# Substitutions in a nanobody designed against GcrA

The target is the GcrA cell cycle regulator from Bradyrhizobium.

Target sequence: MSPASGRRQHDNMKASKPKEWSDLERRKLSAMSRRRYGAAEIAAALRRHVGSVKRMAREMGLLLKK

Starting nanobody, numbered sequentially along the chain: QVQLQESGGGLVQAGGSLRLSCAASGRTSSINTMGWFRQAPGKEREFVTAILWSDGYTNYADSVKGRFTISRDNAKNTAYLQMNSLKPEDTAVYYCAGIDFGPGGSVDVKRYWGQGTQVTVSS

In silico complex, binder last:
């Protein structure tokens, strides 16, 4: 039985940042989108990977500055 | 309100190094993130890097990865940008930027800008 398959992404972060976005995080993303923040800056601010930010923005129908 | 003041810009030869500082003052207790943007003549201001104030999580533009390093000193409310292996393409006005979320996890997001510092990299 390989224990490596049991390591989830959240273990790397000491489980401090769950995969699912909270309502507060989504509201912050929406507010930052309206103010034309870019994905990389938002990612740093929310402590998320840039890809996760871009994916969530697409799901919510938001446009981010390049 | 938060005020940001950049320093450390100047003229440097290609391959050289510069270190920029950005000191924050005023109501700094809710600073979430500080970082740097740059703007070359005739171009849009572009993201360079940012650091999360609480734990130092960073993000970099691809064009500067491996050459630039952002850091912070929370006690001094200051962010630093170490720029190594500078290229003429790095010539720009560098602007410090801060993000303030307000206390208690507010969604009221404010962005603050410094006045900018010129970095000129000669060949």
């Amino acid at each position: 039985m390989s224990p490596a398959s049991g390591r989830r992404q959240h273990d790397n972060m000491k489980a401090s940042k769950p995969k699912e976005w909270s309502d507060l995080e989504r509201r912050k993303l929406s507010a930052m989108s309206r103010r034309r923040y870019g994905a990389a800056e938002i990612a740093a601010a929310l402590r998320r990977h840039v890809g996760s930010v871009k994916r969530m923005a697409r799901e919510m129908g938001l446009l981010l500055k390049k | 309100q938060v005020q940001l003041q950049e320093s450390g810009g100047g003229l440097v030869q290609a391959g050289g190094s510069l270190r920029l500082s950005c000191a924050a003052s005023g109501r700094t207790s809710s600073i979430n993130t500080m970082g740097w943007f740059r703007q070359a003549p005739g171009k849009e201001r572009e993201f360079v890097t940012a650091i999360l104030w609480s734990d130092g999580y960073t993000n970099y533009a691809d064009s500067v990865k491996g050459r630039f390093t952002i850091s912070r000193d929370n006690a001094k409310n200051t962010a630093y940008l170490q720029m190594n292996s500078l290229k003429p393409e790095d010539t720009a006005v560098y602007y410090c930027a801060g993000i303030d979320f307000g206390p208690g996890g507010s969604v009221d997001v404010k962005r603050y800008w410094g006045q900018g510092t010129q970095v000129t990299v000669s060949s």

All structures and outcomes are computational predictions for the binding interface, not measurements.

## I99E and S106Y

Applied to the starting design, the first incumbent, I99E and S106Y in CDR3 are predicted to be highly detrimental to binding. Binder Ile99 lies against target Tyr37 and Glu41, while binder Ser106 grazes target Lys28. The variant cannot be placed reliably. A carboxylate beside Glu41 may be repelled, but neither substitution is tested alone.

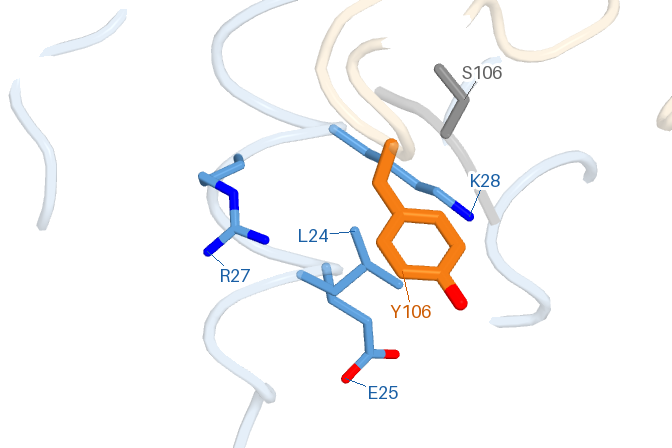
S106Y laid onto the incumbent's pose, with the old side chain gray, the new one orange and target Leu24, Glu25, Arg27 and Lys28 blue. Dashes in these pictures mark polar contacts in a single prediction; the text goes by what most predictions agree on, which may be fewer bonds.

## N32Y, L52R and Y57S

The N32Y/L52R/Y57S variant is expected to bind far more weakly than the incumbent. Asn32 in CDR1 only brushes target Ala45, but in CDR2, Leu52 and Tyr57 both rest against target Arg47. No dependable pose emerges, possibly because a positive charge arrives beside Arg47 while an aromatic ring is removed.

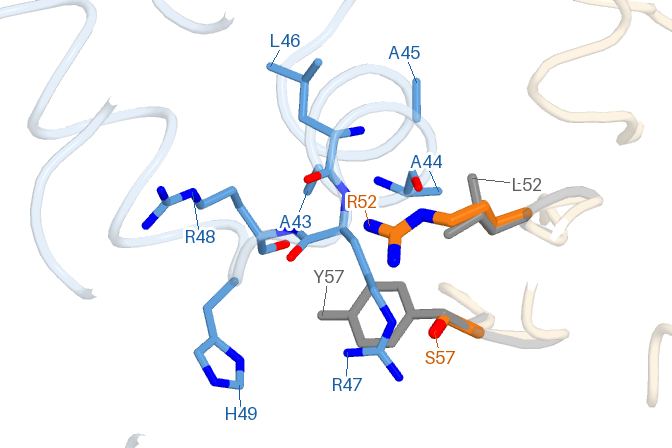
L52R and Y57S laid onto the incumbent's pose, beside target Ala43 through His49.

## D55N

D55N seems to diminish predicted affinity sharply. Asp55 in CDR2 forms a salt bridge with target Arg47, and the variant's binding mode is uncertain. Asparagine is similar in size but neutral, which suggests that the charge is what matters.

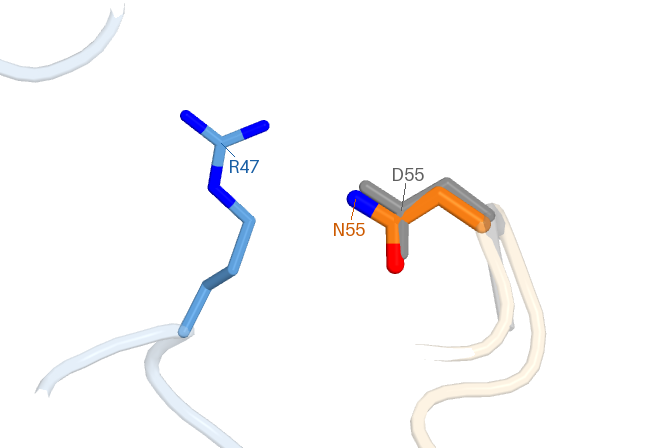
D55N beside target Arg47.

## Y57V

Y57V is predicted to be very damaging to binding. Binder Tyr57 lies across target Ala44, Arg47 and Arg48 and hydrogen-bonds to the Arg48 backbone. The variant yields no trustworthy complex; valine has no hydroxyl and is probably too short to cover this loop.

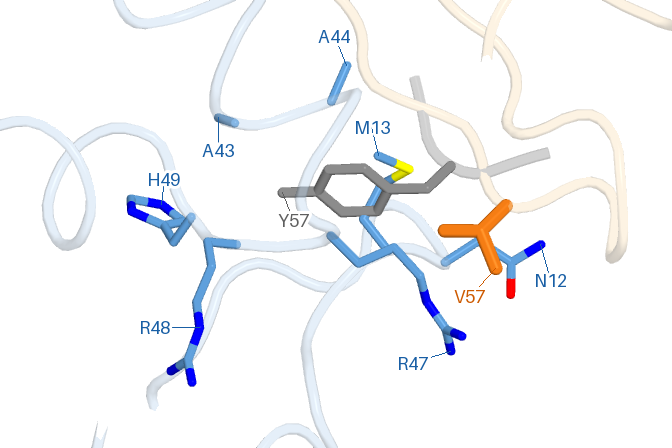
Y57V with target residues including Ala44, Arg47, Arg48 and His49.

## V109D

The V109D variant is expected to bind much more weakly than the incumbent. Val109 in CDR3 sits against target Met32 and Tyr37, and its backbone hydrogen-bonds to target Arg35. With aspartate the pose is unresolved, plausibly because burying a charge on this hydrophobic patch is costly.

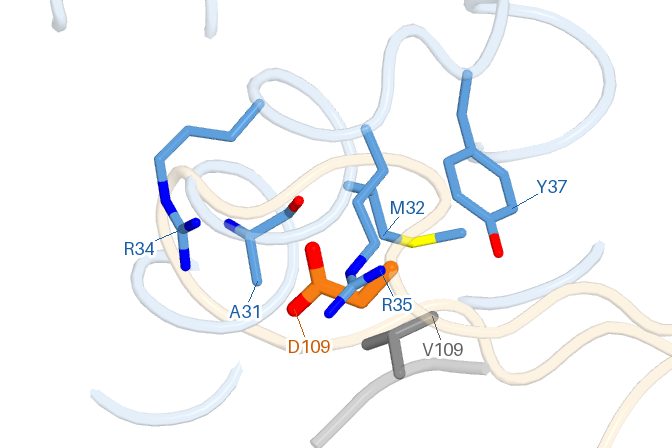
V109D laid onto the incumbent's pose, near target Met32, Arg35 and Tyr37.

## L52N and V109I

L52N with V109I seems to enhance predicted affinity, and both are carried forward. Where binder Leu52 simply leans on target Ala45 and Arg47, Asn52 hydrogen-bonds to the backbone of target Ala44 and Ala45 and still meets Arg47. An amide likely suits such a helix end, where backbone carbonyls lack partners.

Binder Ile109 keeps its links to target Met32 and Arg35 but trades Tyr37 for Lys28. Binder Tyr57 also gains a hydrogen bond to the backbone of target His49. The benefit cannot be assigned to either substitution alone.

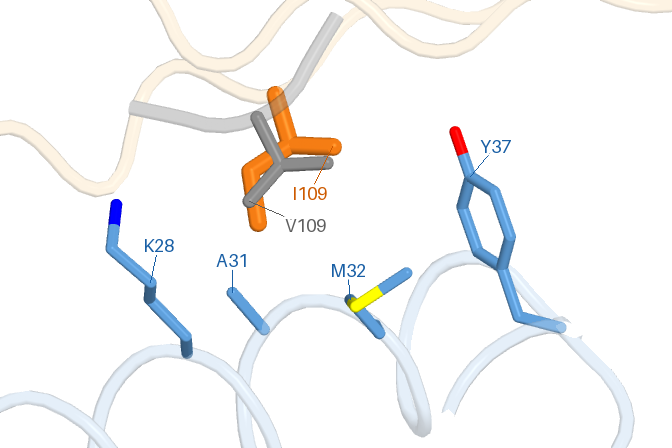
V109I among target Lys28, Ala31, Met32 and Tyr37.

## N52R and Y57S

Applied to the new incumbent, N52R and Y57S are predicted to be strongly detrimental to binding. Binder Arg52 keeps the hydrogen bond to target Ala45 but loses the one to Ala44. Binder Ser57 scarcely reaches target Arg47 and gives up the bonds to the Arg48 and His49 backbone. CDR2 appears to loosen more widely, since its Asn59 also releases target Ala40.

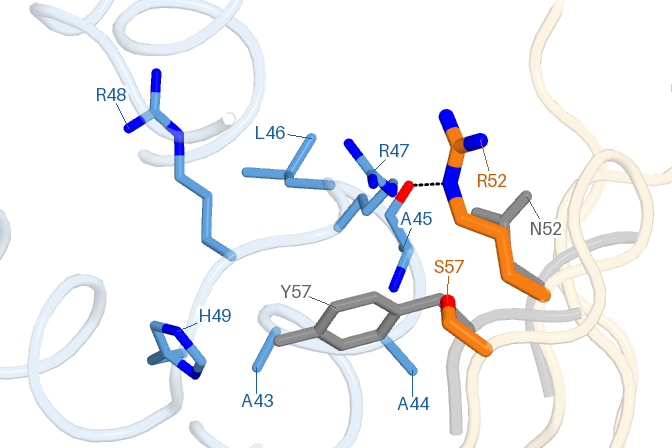
N52R and Y57S along target Ala43 through His49.

## T33V, I99D and R111L

The T33V/I99D/R111L variant is predicted to show far weaker binding than the incumbent. Thr33 in CDR1 is peripheral, but Ile99 and Arg111 in CDR3 engage target Tyr37 and Glu41, the arginine through a salt bridge to Glu41. No reliable pose results, perhaps because Glu41 loses its counter-charge and gains an acidic neighbor.

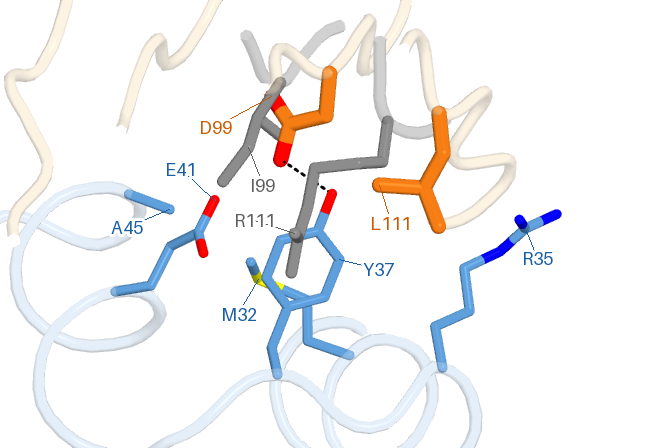
I99D and R111L near target Met32, Tyr37 and Glu41.

## N32H

N32H seems to reduce computed affinity greatly. In the incumbent, binder Asn32 hydrogen-bonds to the backbone of target Ala45. Histidine bonds to target Arg47 instead, the pose shifts, and binder Asn52 loses its bonds to target Ala44 and Ala45. New packing elsewhere apparently fails to compensate.

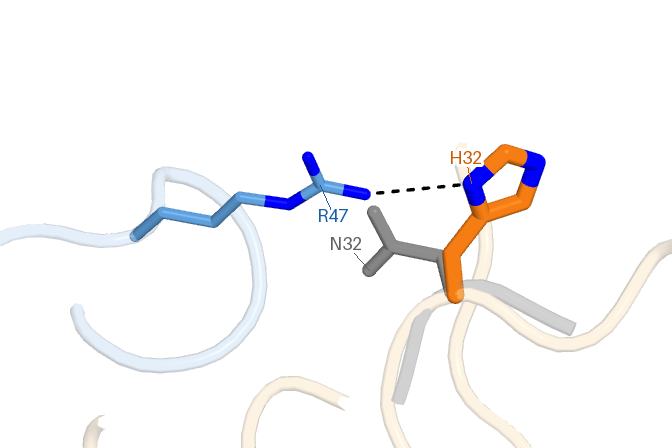
N32H beside target Arg47, with the incumbent laid onto the variant's pose.

## R111W

R111W is predicted to be severely detrimental to binding. Binder Arg111 lies against target Tyr37 and pairs with Glu41, whereas the variant has no well-defined placement. Tryptophan offers packing surface but no charge, so the lost salt bridge is a likely cause, though bulk may contribute.

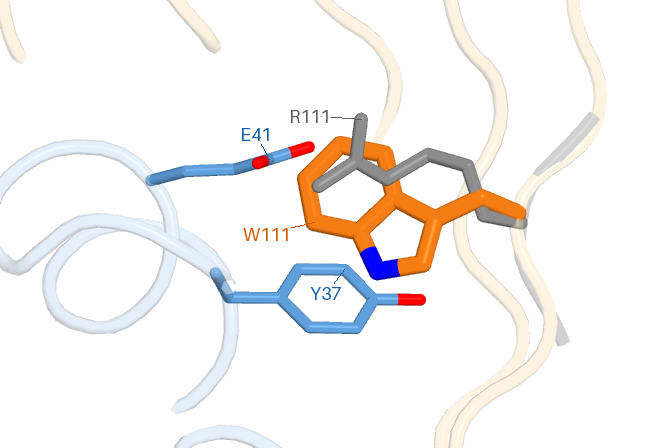
R111W laid onto the incumbent's pose, beside target Tyr37 and Glu41.

## F101L, G105L and V107T

The F101L/G105L/V107T variant is expected to bind more strongly than the incumbent, and replaces it. In CDR3, Leu105 covers target Leu24 and Arg27, which glycine hardly reaches. Binder Leu101 stays on target Met32 and Ala45 but leaves Leu46, and binder Thr107 meets target Arg27 and Ala31.

The binder backbone also gains hydrogen bonds, from Leu101, Gly102 and Gly104 to target Lys28 and from Thr107 to target Arg35. Together the substitutions may seat the loop more closely along the helix.

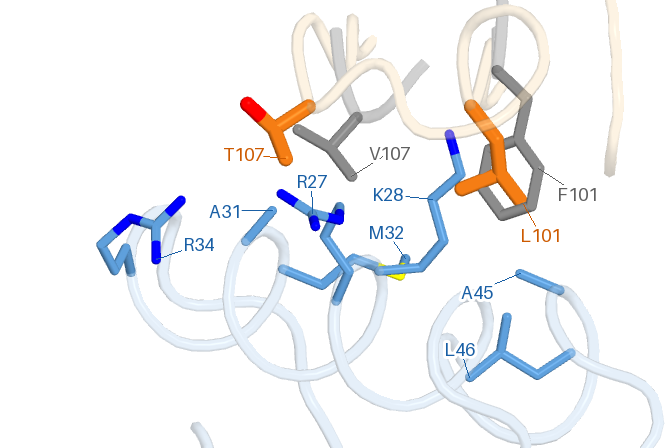
F101L and V107T with target residues including Arg27, Lys28, Ala31 and Met32.

## N52D, T107S and R111K

N52D, T107S and R111K together seem to lower predicted affinity steeply, leaving the pose uncertain. Binder Asp52 cannot donate hydrogen bonds to the target backbone as asparagine does, Ser107 has less surface to offer target Arg27 and Ala31, and Lys111 lacks the guanidinium that pairs with target Glu41. Any of these conservative-looking changes could be responsible.

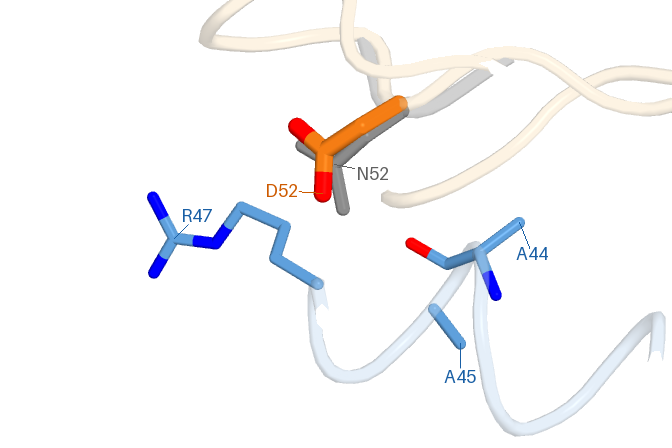
N52D laid onto the incumbent's pose, near target Ala44, Ala45 and Arg47.

## N52T and D55N

N52T with D55N is predicted to be highly unfavorable for binding. Binder Thr52 retains the hydrogen bond to target Ala44 but not to Ala45, and binder Asn55 loses the salt bridge and nearly all contact with target Arg47. Given its earlier effect alone, D55N may account for much of the loss.

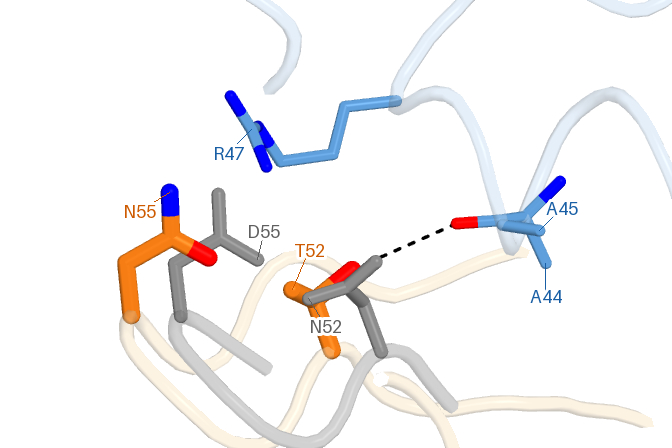
N52T and D55N beside target Ala44, Ala45 and Arg47.

## L105Y and S106D

The L105Y/S106D variant is expected to bind on par with the incumbent and is not retained. Binder Tyr105 covers target Leu24 and Arg27 as leucine does, and extends to Asp23. Binder residue 106 bonds to target Lys28 through its backbone in both designs, which may explain the tolerance for aspartate.

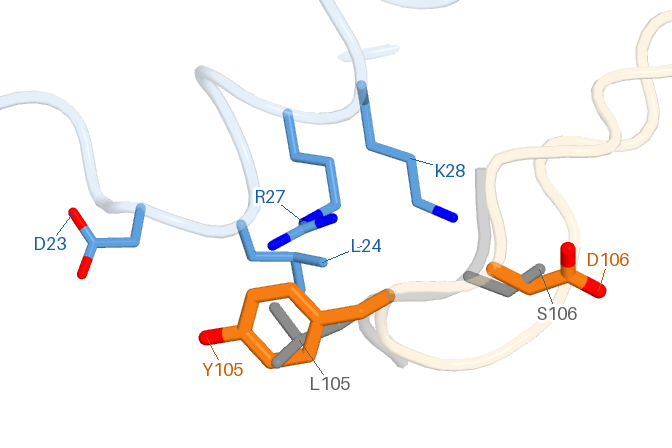
L105Y and S106D near target Asp23, Leu24, Arg27 and Lys28.

## T58V

T58V seems to leave predicted affinity intact, and the incumbent stands. Thr58 in CDR2 only skims target Lys14 and valine makes no consistent contact, so little appears to depend on this hydroxyl.

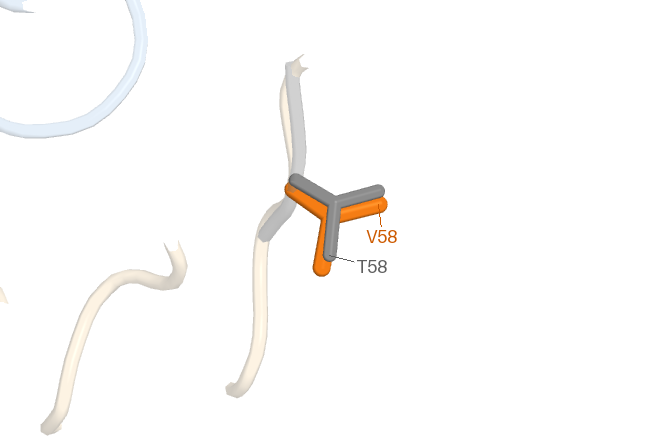
T58V, with no target residue close enough to be drawn.

## T33S

Applied to the incumbent, T33S is predicted to be neutral for binding and is not adopted. Binder Ser33 settles against target Ala44 and Ala45, which threonine only grazes. Binder Asn32 and Asn52, however, lose their hydrogen bonds to Ala45, so gains and losses may cancel.

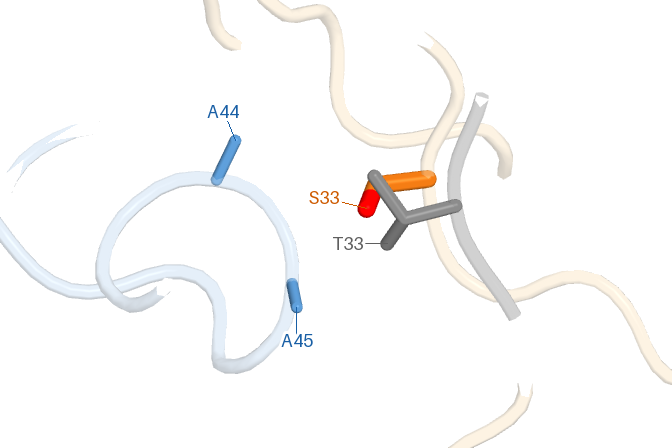
T33S beside target Ala44 and Ala45.

## A50Y, G102Y and T107D

The A50Y/G102Y/T107D variant is expected to bind far less strongly than the incumbent. Tyr50 in CDR2 gains a hydrogen bond to target Glu41, binder Asp107 gains a salt bridge to target Arg34, and binder Tyr102 keeps its backbone bond to target Lys28.

Packing is lost, however, between binder residue 107 and target Arg27 and Ala31, binder Ile99 and target Glu41, and binder Leu101 and target Met32. Leu101 also loses its bond to Lys28. These losses appear to outweigh the added polar contacts.

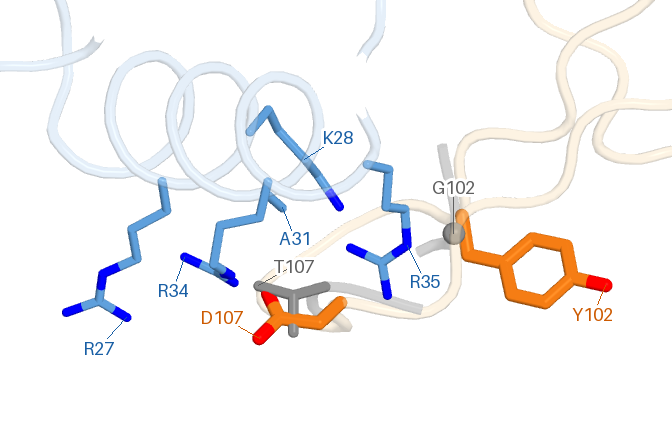
G102Y and T107D near target Arg27, Lys28, Ala31, Arg34 and Arg35.

## Y57H and S106G

Y57H with S106G seems to diminish modelled affinity. Binder His57 holds target Arg47 and the Arg48 backbone but loses Lys14, Ala44 and the bond to His49. Binder Gly106 loses the backbone bond to target Lys28, and its neighbors Leu105 and Thr107 shed packing, perhaps because glycine makes the loop more flexible.

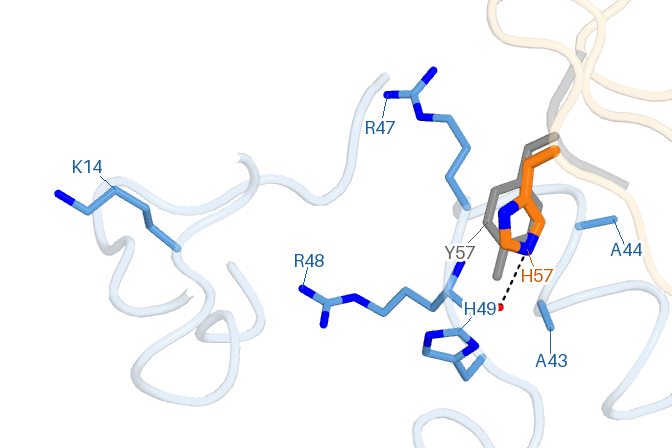
Y57H with target residues including Lys14, Ala44, Arg47, Arg48 and His49.

## N59T

N59T is predicted to be beneficial for binding and is kept. Thr59 in CDR2 preserves asparagine's hydrogen bond to the backbone of target Ala40 and extends its packing to Ala43 and Ala44. Its methyl group probably suits this alanine-rich helix face.

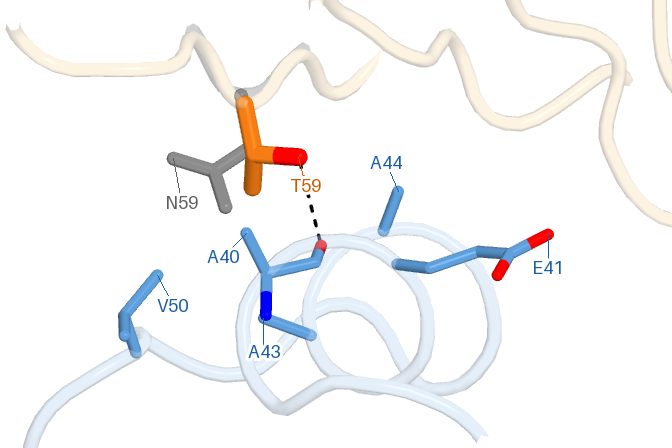
N59T near target Ala40, Glu41, Ala43, Ala44 and Val50.

## The design with L52N, N59T, F101L, G105L, V107T and V109I

The last incumbent is the best design overall, with a confidently modelled interface and far stronger predicted binding than the start.

Final sequence: QVQLQESGGGLVQAGGSLRLSCAASGRTSSINTMGWFRQAPGKEREFVTAINWSDGYTTYADSVKGRFTISRDNAKNTAYLQMNSLKPEDTAVYYCAGIDLGPGLSTDIKRYWGQGTQVTVSS

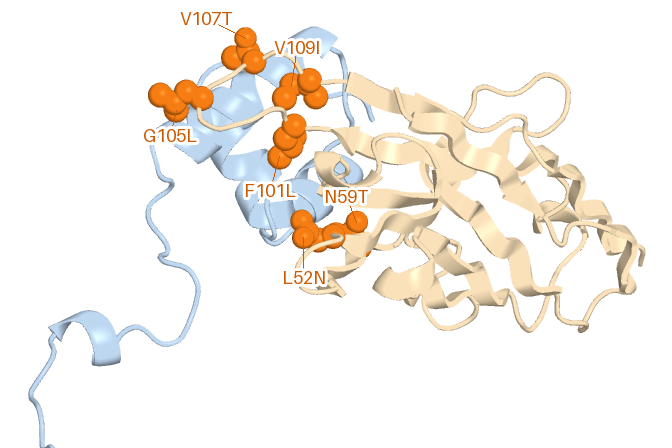
The final complex, with the target pale blue, the binder pale orange and side chains that differ from the start as orange spheres.

## What the predictions favor

The predictions favor two charge pairs: binder Asp55 with target Arg47, and binder Arg111 with target Glu41. Around the target's Ala40 to His49 segment, they favor side chains that hydrogen-bond to its backbone: compact amides at binder positions 32 and 52, a full-length tyrosine at 57, and a threonine at 59 that also covers the alanines. Framework Phe37 and Phe47, never varied, lie against target Glu41.

In CDR3, the preferred design sets aliphatic side chains at 99, 101 and 109 around target Met32 and Tyr37. It has leucine at 105 over target Leu24 and Arg27, where tyrosine appears tolerated, threonine at 107, and a backbone positioned to bond with target Lys28 and Arg35.

The predictions disfavor neutralizing Asp55, tryptophan at 111, histidine at 32, aspartate at 109 and smaller residues at 57. Acids at 99 and arginine at 52 also look best avoided, though they appear only in combinations. New polar contacts are not expected to help when they displace existing packing or backbone hydrogen bonds.